Scientist: The target is a DUF5655 domain-containing protein from Hyphomicrobiales, and its site poses a mixed problem. Greasy side chains from a helix and nearby loops sit beside charged ones on the strands, with glycines at the helix end. A binder must bury the first, pair with the second and crowd neither. These are the chains, each numbered from its first residue.

Target: MLKPWKDIAAFYRDLVSGGTQLQGMMHLVEQIDVSRYATGIFGETSMHDLCVMQTAGAFPLGPYLRISPRFDGTVEFRYVDTHVTTRQWHRVVKDEDVFARLVGFFDQLHWFASEHSKS

Starting binder, 70 residues: MKKPPDFPIVFKGKLYEFKEENASPAEAKLIKDYAKDQKFDPDLSEDERRLFFQIVYLFIKRGLLKPVKQ

In silico complex, binder last:
């Protein structure tokens, strides 16, 4: 059920080599794979979207971040949580900023709050 | 218990078969996700519809999706 981040990267890389315009998603996943966050989050692909979650099995009901390319130079982040619908939100960001914005959303959501205090 | 088949799919009022022998595993997962979780003619957002149409047209052009005889 859960895929290593390098397998998710291979999914997007293969689609790009076949002609789909998912280079931004491929690059995003490659950045996640080599980042310090890779071992603390899980990924799932849904159609062309990437779903990022802190808890295995959170897809599809939530909570997770759904990352969707818009093909106008932007990417949409949706925080999906069908258990607590009033906490859901979305943001549209430039596709050159996506990884930095993802990390910023981790901070906003407090997903790694206890880990940075390691000494 | 039998799962319903993922294919053929409906796209713009026509039925298409998926030619899995022509597709990579990633291409197969992509189009199977669309077949299972979203109808090709559901209420998609404008941006989702644009990407979806581009992918389907590419797959038709490459022979991964072929029309069923009417």
């Amino acid at each position: 059920m859960l895929k290593p981040w390098k397998d998710i990267a291979a999914f997007y890389r293969d689609l790009v080599s076949g002609g789909t315009q998912l280079q931004g998603m491929m690059h995003l996943v490659e950045q996640i794979d080599v980042s310090r966050y890779a071992t603390g989050i899980f990924g799932e692909t849904s159609m062309h979207d990437l779903c990022v979650m802190q808890t295995a099995g959170a897809f599809p009901l939530g909570p997770y971040l759904r990352i969707s390319p818009r093909f106008d130079g932007t990417v949409e982040f949706r925080y999906v949580d069908t258990h607590v619908t009033t906490r859901q939100w979305h943001r549209v960001v430039k596709d050159e900023d996506v990884f930095a914005r993802l990390v910023g959303f981790f901070d906003q959501l407090h997903w790694f709050a206890s880990e940075h205090s390691k000494s | 218990m039998k799962k319903p088949p993922d294919f053929p799919i409906v796209f713009k009022g026509k039925l298409y078969e998926f030619k899995e022998e022509n597709a990579s595993p990633a291409e197969a997962k992509l189009i199977k996700d669309y077949a299972k979780d979203q109808k090709f003619d559901p209420d998609l957002s404008e941006d989702e519809r644009r990407l979806f149409f581009q992918i389907v047209y590419l797959f038709i052009k490459r022979g991964l999706l072929k029309p069923v005889k009417q």

Colleague: The start lays two helices on that site. Helix 1 covers the target's Phe11, Leu15 and Met47, and helix 2 runs past its Arg70, Phe71 and Gly18. Keep in mind that a structure prediction model supplies every structure and every verdict on binding here; no assay measures any of it.

Scientist: Take A26H + L30F first. Both are on helix 1 of the binder. Does predicted binding survive the pair intact?

Colleague: No, it weakens by a large margin in the predictions. In the baseline, Ala26 nestles against the target's Phe11, Asp14 and Leu15, while Leu30 covers Leu15, Met47 and His48. The mutant has no reliable docked arrangement, so its new contacts can't be read. Both newcomers are bulkier, and crowding is a plausible reason. The start remains the baseline.

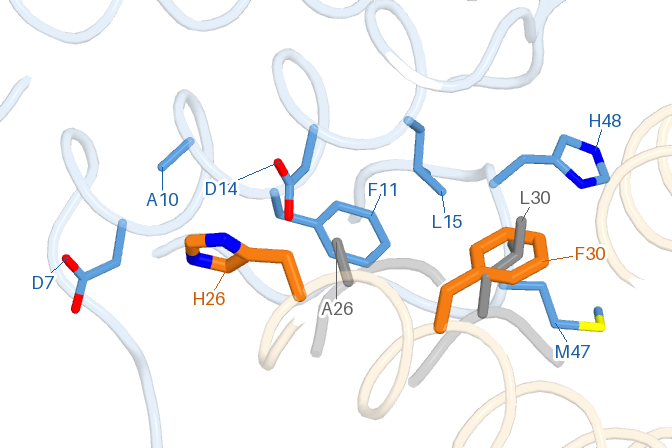
Close-up of A26H + L30F near target residues Phe11, Leu15, Met47 and His48, with the old side chains gray, the new ones orange and the target's residues blue. Only one of the repeated predictions is pictured each time, with dashes for its possible hydrogen bonds; the discussion ignores those that don't recur across predictions.

Scientist: Now A26L + F59E: a larger greasy residue on helix 1 and an acid on helix 2. Tell me whether that affects how the binder is predicted to bind.

Colleague: It seems to: predicted binding weakens greatly. Ala26 has the same three neighbors as before, and Phe59 only grazes the target's Thr20. Again the model can't place the mutant with confidence. Leucine's extra bulk may be poorly accommodated at 26, but the swaps come together, so neither can be blamed alone. The baseline stays.

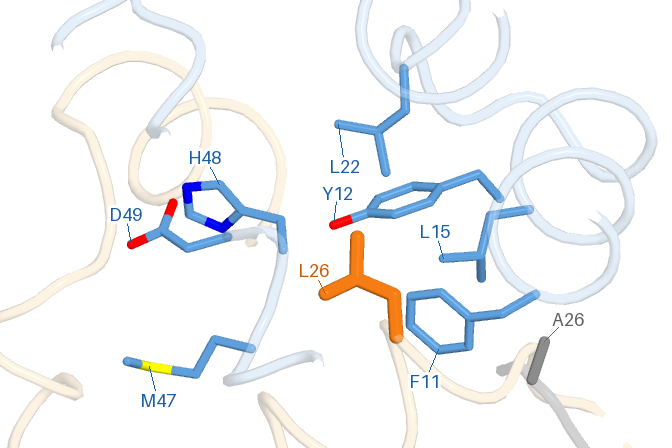
Close-up of A26L, laid onto the earlier design's pose, near target residues Phe11, Leu15, Met47 and His48.

Scientist: Next is Q38R + R62Q. Position 38 is in a loop, and Arg62 is on helix 2 by the target's Gly18. In your view, is it a gain or a loss for predicted binding?

Colleague: Seemingly a loss, a plain one. Arg62 hydrogen-bonds to the backbone of Gly18 and rests against that residue. Gln62 keeps the hydrogen bond but gives up the packing, perhaps because it is shorter. Residue 38 has no steady contact with the target before or after, which points toward 62 without proving it. The baseline is unchanged.

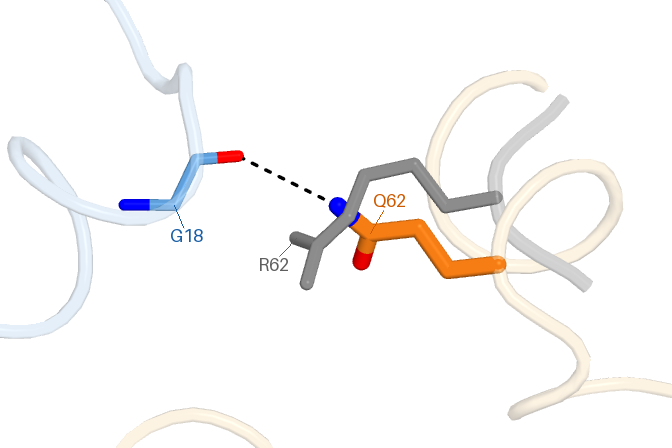
Close-up of R62Q beside the target's Gly18.

Scientist: L30P + D33N changes two helix 1 residues facing the target's Met47 loop. Is this mutant predicted to bind more strongly?

Colleague: No, it appears to bind much more weakly. Leu30 covers Leu15, Met47 and His48, and Asp33 hydrogen-bonds to the backbone of Met47 while touching its side chain. No trustworthy pose remains to show what replaces this. Proline tends to disrupt a helix, a likely problem here, though D33N also removes a charge. The baseline holds.

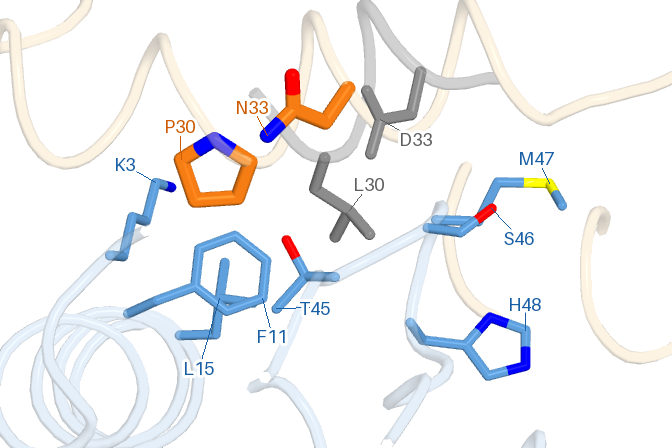
Close-up of L30P + D33N, laid onto the earlier design's pose, near target residues Leu15, Thr45, Met47 and His48.

Scientist: A26V + R62M makes a small enlargement on helix 1 and trades a charged residue for a greasy one on helix 2. Does it weaken or strengthen the predicted association?

Colleague: It weakens it, and by a lot. Ala26 sits against Phe11, Asp14 and Leu15; Arg62 hydrogen-bonds to Gly18's backbone. The mutant's pose is too uncertain to compare contacts. Methionine's side chain can't supply that kind of polar contact, a reasonable suspicion, but valine's added size may matter too. The baseline stands.

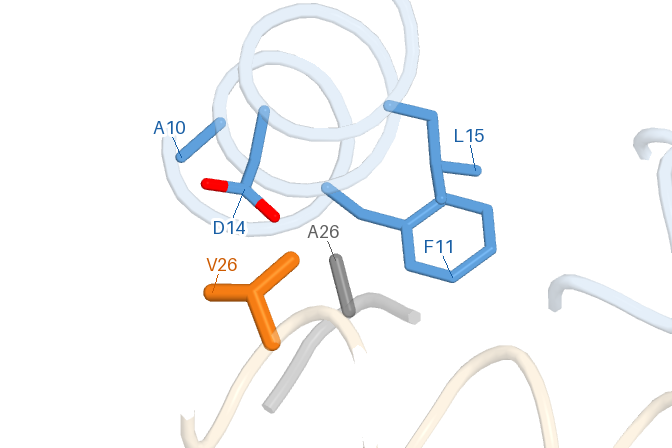
Close-up of A26V, laid onto the earlier design's pose, near target residues Phe11, Asp14 and Leu15.

Scientist: K29Y + D47Q removes a charge from each helix: Lys29 lies near the target's Phe11 and Thr45, Asp47 near its Arg70. Does predicted binding survive?

Colleague: Not intact; it weakens plainly. Lys29 packs against Phe11 and hydrogen-bonds to Thr45, both to its backbone and to its side chain. Tyr29 keeps only the Phe11 contact. Asp47 has a salt bridge with Arg70, whereas Gln47 merely leans on it. Lost polar and charged pairings probably explain the drop, with the shares unknown. The baseline doesn't move.

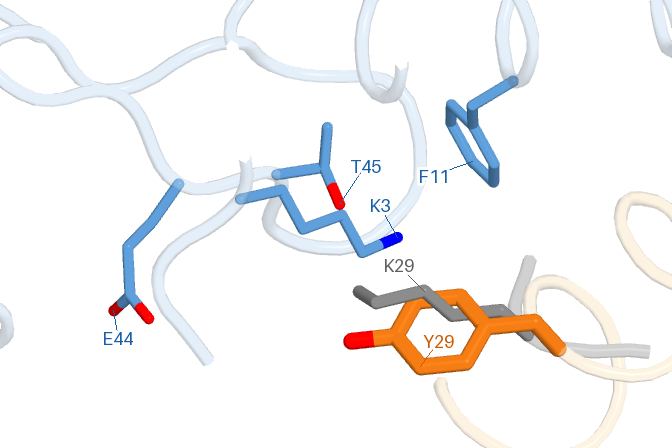
Close-up of K29Y near target residues Phe11, Glu44 and Thr45.

Scientist: D37Y + L51V puts an aromatic ring near the end of helix 1 and trims a greasy residue on helix 2. Tell me whether it affects predicted binding.

Colleague: It seems to: predicted binding improves greatly. Asp37 has no steady contact, while Tyr37 packs on the target's Met47. Leu51 touches His48 and Phe71; Val51 touches both and Arg70 too. Arg50 also gains a hydrogen bond to Arg70's backbone, and Phe52 reaches Met47 and His48, though Tyr34 loses its hydrogen bond to His48. More greasy contact is the likely benefit, but the two swaps can't be separated. Both are carried forward in the new baseline.

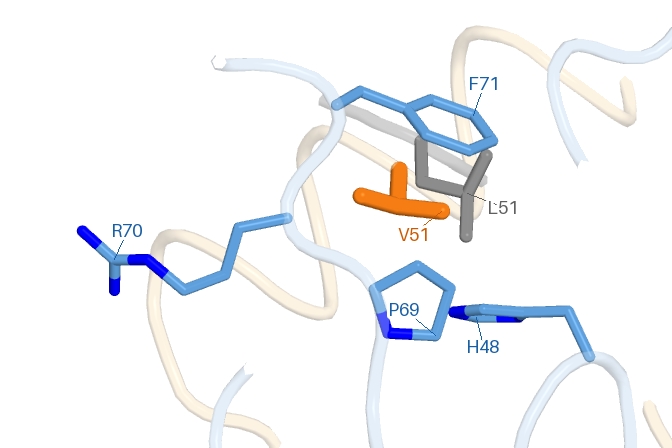
Close-up of L51V near target residues His48, Pro69, Arg70 and Phe71.

Scientist: From that baseline, L30E + V51F puts an acid on helix 1 and a large ring on helix 2. Would you call it a gain or a loss for predicted binding?

Colleague: Seemingly a loss, and a large one. Leu30 is covering Leu15, Met47 and His48, and Val51 is against His48, Arg70 and Phe71. The mutant yields no dependable pose. A charge at 30 is poorly suited to greasy neighbors, which is one likely reason; phenylalanine's bulk at 51 could be another. The baseline keeps Leu30 and Val51.

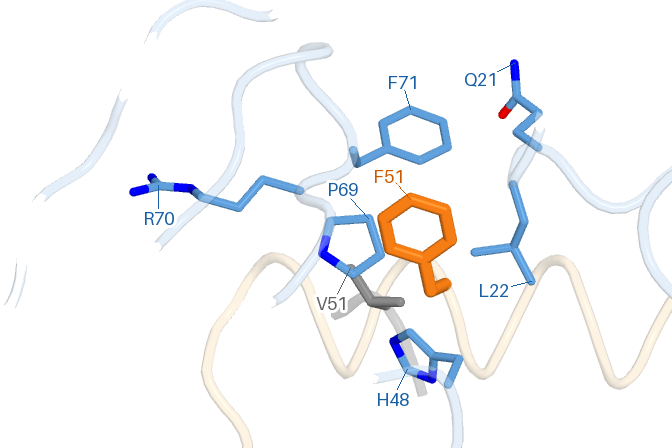
Close-up of V51F near target residues Leu22, His48, Arg70 and Phe71.

Scientist: S24D + I55T alters the loop before helix 1, close to the target's Asp14, and the middle of helix 2. Is it predicted to bind more strongly?

Colleague: No, it appears to bind far more weakly. Ser24 just brushes Asp14, and Ile55 packs on Thr20, His48 and Phe71. The mutant's contacts can't be trusted. An acid at 24 would bring like charge toward Asp14, and threonine offers less greasy surface than isoleucine. Either could hurt, and the pair doesn't say which. The baseline is kept.

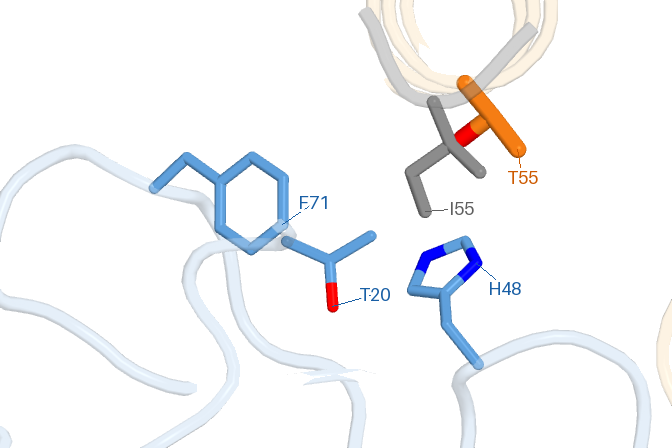
Close-up of I55T, laid onto the earlier design's pose, near target residues Thr20, His48 and Phe71.

Scientist: With A26V + V51Q, valine arrives at 26 and leaves 51, where a polar glutamine replaces it. Does this weaken or strengthen the predicted association?

Colleague: It weakens it severely. Ala26 still fits against Phe11, Asp14 and Leu15 in the baseline, and Val51 meets His48, Arg70 and Phe71. No firm pose emerges for the mutant. Glutamine is a poorer match than valine for a partly greasy patch, an inference that leaves A26V equally under suspicion. The baseline remains.

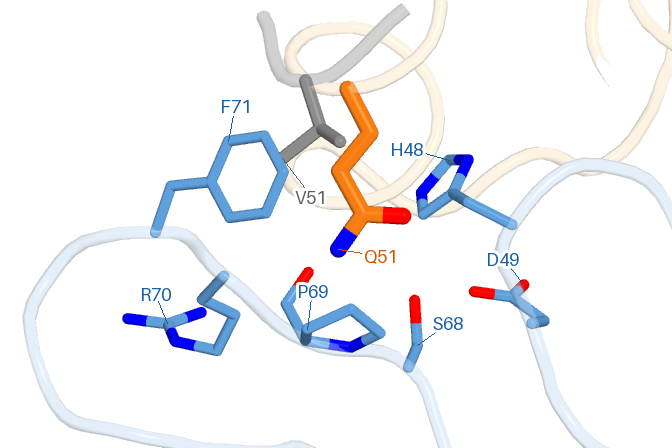
Close-up of V51Q, laid onto the earlier design's pose, near target residues His48, Pro69, Arg70 and Phe71.

Scientist: Y37D + E48D restores the acid at 37 and shortens the one at 48, on helix 2 near the target's Arg78. Does predicted binding survive intact?

Colleague: No, it weakens greatly. Asp37 still touches Met47, as Tyr37 does. Glu48 has a salt bridge with Arg78 despite lying near the like-charged Asp49; Asp48 only skims His48. Phe52 also loses Met47 and His48, and Ile55 loses His48. The shorter acid probably can't keep the salt bridge, but Y37D may contribute. Tyr37 and Glu48 stay in the baseline.

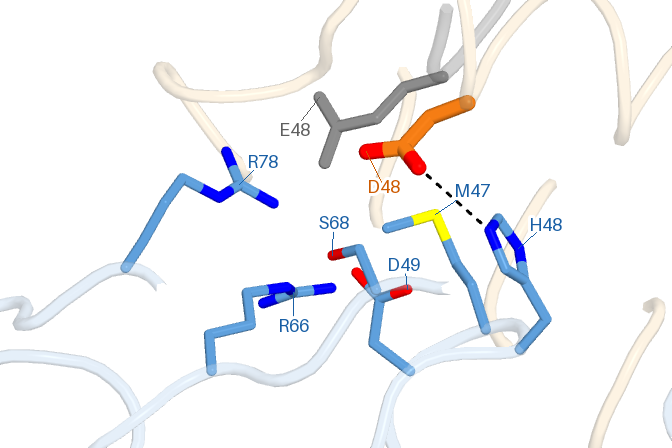
Close-up of E48D near target residues Met47, His48, Asp49 and Arg78.

Scientist: Y37R + R62M places a positive charge at 37 and methionine at 62. Tell me whether it affects predicted binding.

Colleague: It seems to: predicted binding weakens by a wide margin. Tyr37 rests on Met47, and Arg62 both touches Gly18 and hydrogen-bonds to its backbone. The model offers no pose worth reading for the mutant. Losing the polar side chain at 62 may be costly, as may replacing a ring that packs on methionine. The baseline is untouched.

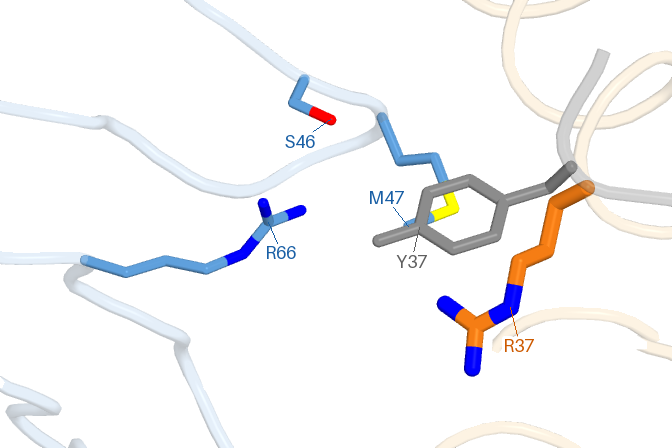
Close-up of Y37R near target residues Ser46, Met47 and Arg66.

Scientist: E27Q + E48R neutralizes an acid by the target's Leu15 and reverses the charge at 48. In your view, a gain or a loss for predicted binding?

Colleague: Seemingly a gain, a plain one. Glu27 packs on Leu15, while Gln27 makes only slight contact with Leu15 and Gly18. Glu48 pairs with Arg78 but sits near Asp49. Arg48 instead forms a salt bridge with Glu76 and packs on Arg78, despite their like charges. Arg50 gains a salt bridge with Asp72, and Tyr34 regains its hydrogen bond to His48. Phe52 loses its packing on Met47 and His48, and Arg62 its packing on Gly18. Better charge pairing is the likely gain, though E27Q isn't isolated. Both swaps enter the new baseline.

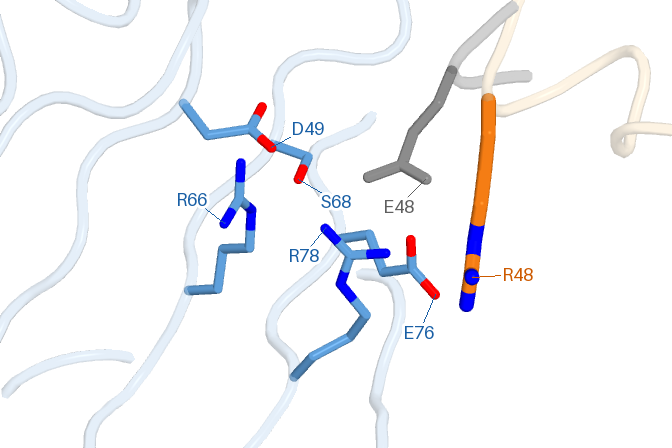
Close-up of E48R near target residues Asp49, Glu76 and Arg78.

Scientist: F52G + Q54L strips one helix 2 side chain to nothing and makes another greasy. Is the mutant predicted to bind more strongly?

Colleague: No, it appears to bind much more weakly. Phe52 only skims His48, and Gly52 touches nothing steadily. Gln54 packs on Phe71, but Leu54 loses that contact. Tyr34 also comes off His48, and Val51 off Arg70. Glycine loosens helices, a possible cause, but Q54L comes with it. The baseline is retained.

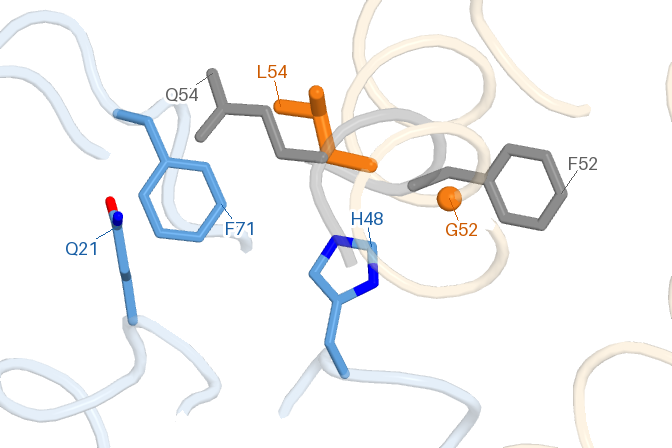
Close-up of F52G + Q54L near target residues Gln21, His48 and Phe71.

Scientist: P25L + Q27H changes the start of helix 1, near the target's Asp14 and Leu15. Does it weaken or strengthen the predicted association?

Colleague: It weakens it greatly. Pro25 grazes Asp14, and Leu25 has no steady contact. His27 actually packs on Asp14 and Leu15, more than Gln27 does. Elsewhere, Arg48 moves onto Met47 and away from Arg78, Tyr34 loses its packing on His48, and Arg50 its hydrogen bond to Arg70's backbone. These mixed changes don't clearly explain so large a drop. The baseline stays.

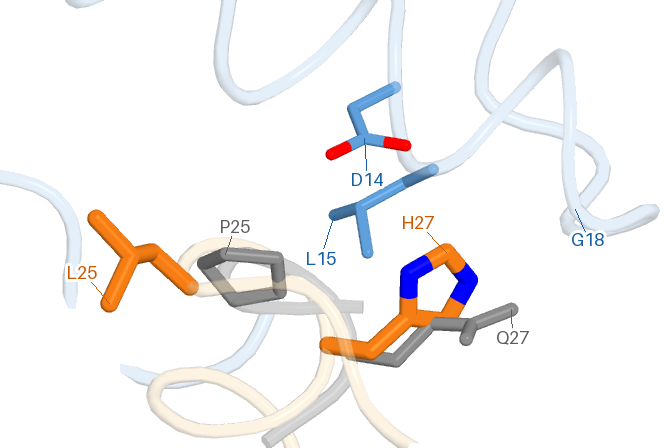
Close-up of P25L + Q27H near target residues Asp14, Leu15 and Gly18.

Scientist: F52Q + P67E swaps a ring for a polar chain on helix 2 and adds an acid on the binder's strand 3. Does predicted binding survive intact?

Colleague: Yes, about intact, with no clear change. Phe52 and Gln52 both make only light contact, Gln52 with Met47 and His48. Residue 67 has no steady contact either way. Phe59 gains packing on Thr20, while Arg50 loses its salt bridge with Asp72. Position 52 contributes little to lose, which may be why. With no improvement, the baseline keeps Phe52 and Pro67.

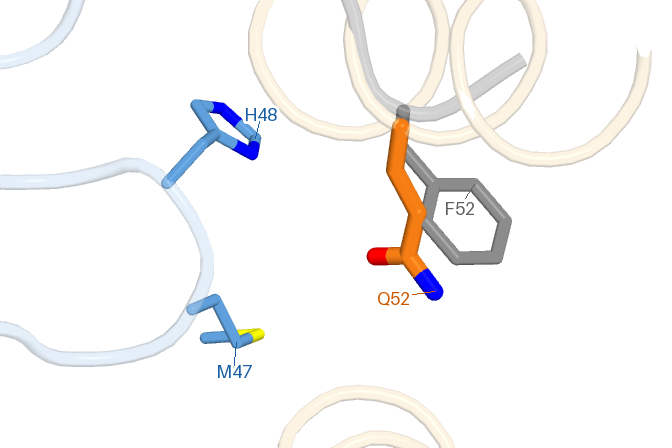
Close-up of F52Q near target residues Met47 and His48.

Scientist: Which design stands as the overall best, then?

Colleague: The start plus E27Q, D37Y, E48R and L51V. It is predicted to bind far better than the start, though whether it really binds is unknown.

Best design: MKKPPDFPIVFKGKLYEFKEENASPAQAKLIKDYAKYQKFDPDLSEDRRRVFFQIVYLFIKRGLLKPVKQ

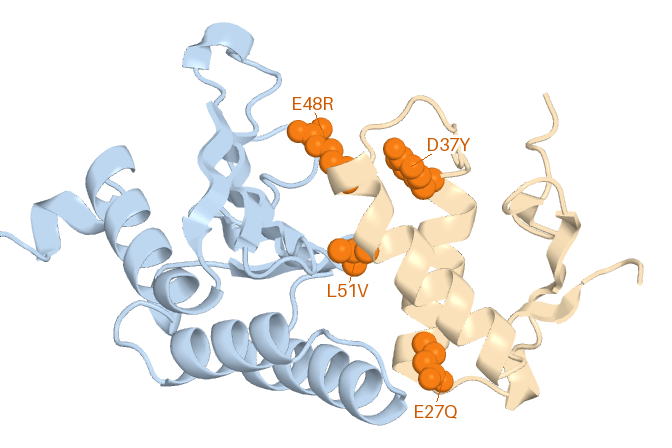
The whole final complex, with the target pale blue, the binder pale orange and the side chains that differ from the start as orange spheres.

Scientist: What does this target want from a binder?

Colleague: On helix 1, the predictions favor a small Ala26 against Phe11, Asp14 and Leu15; histidine, leucine and valine all come with losses. They favor a greasy, helix-friendly Leu30 over phenylalanine, proline or glutamate, and Lys29 for Thr45. Tyr37 suits Met47 better than aspartate or arginine, as far as paired swaps can show.

Scientist: And helix 2?

Colleague: There they favor charges that match: Asp47 for Arg70, Arg48 for Glu76, Arg50 for Asp72. Between them, a compact, greasy Val51 does better than phenylalanine or glutamine, and Ile55 covers His48 and Phe71. Arg62 serves Gly18's backbone; glutamine comes with a plain loss, methionine with large ones. Position 52 seems to tolerate glutamine, but glycine is riskier.

Scientist: So what should a designer avoid?

Colleague: Bulk at 26, a charge or proline at 30, a greasy residue at 62, and probably an acid at 24, facing Asp14. Nearly all of this rests on swaps made in pairs, so each is a lean in the predictions, not a settled rule.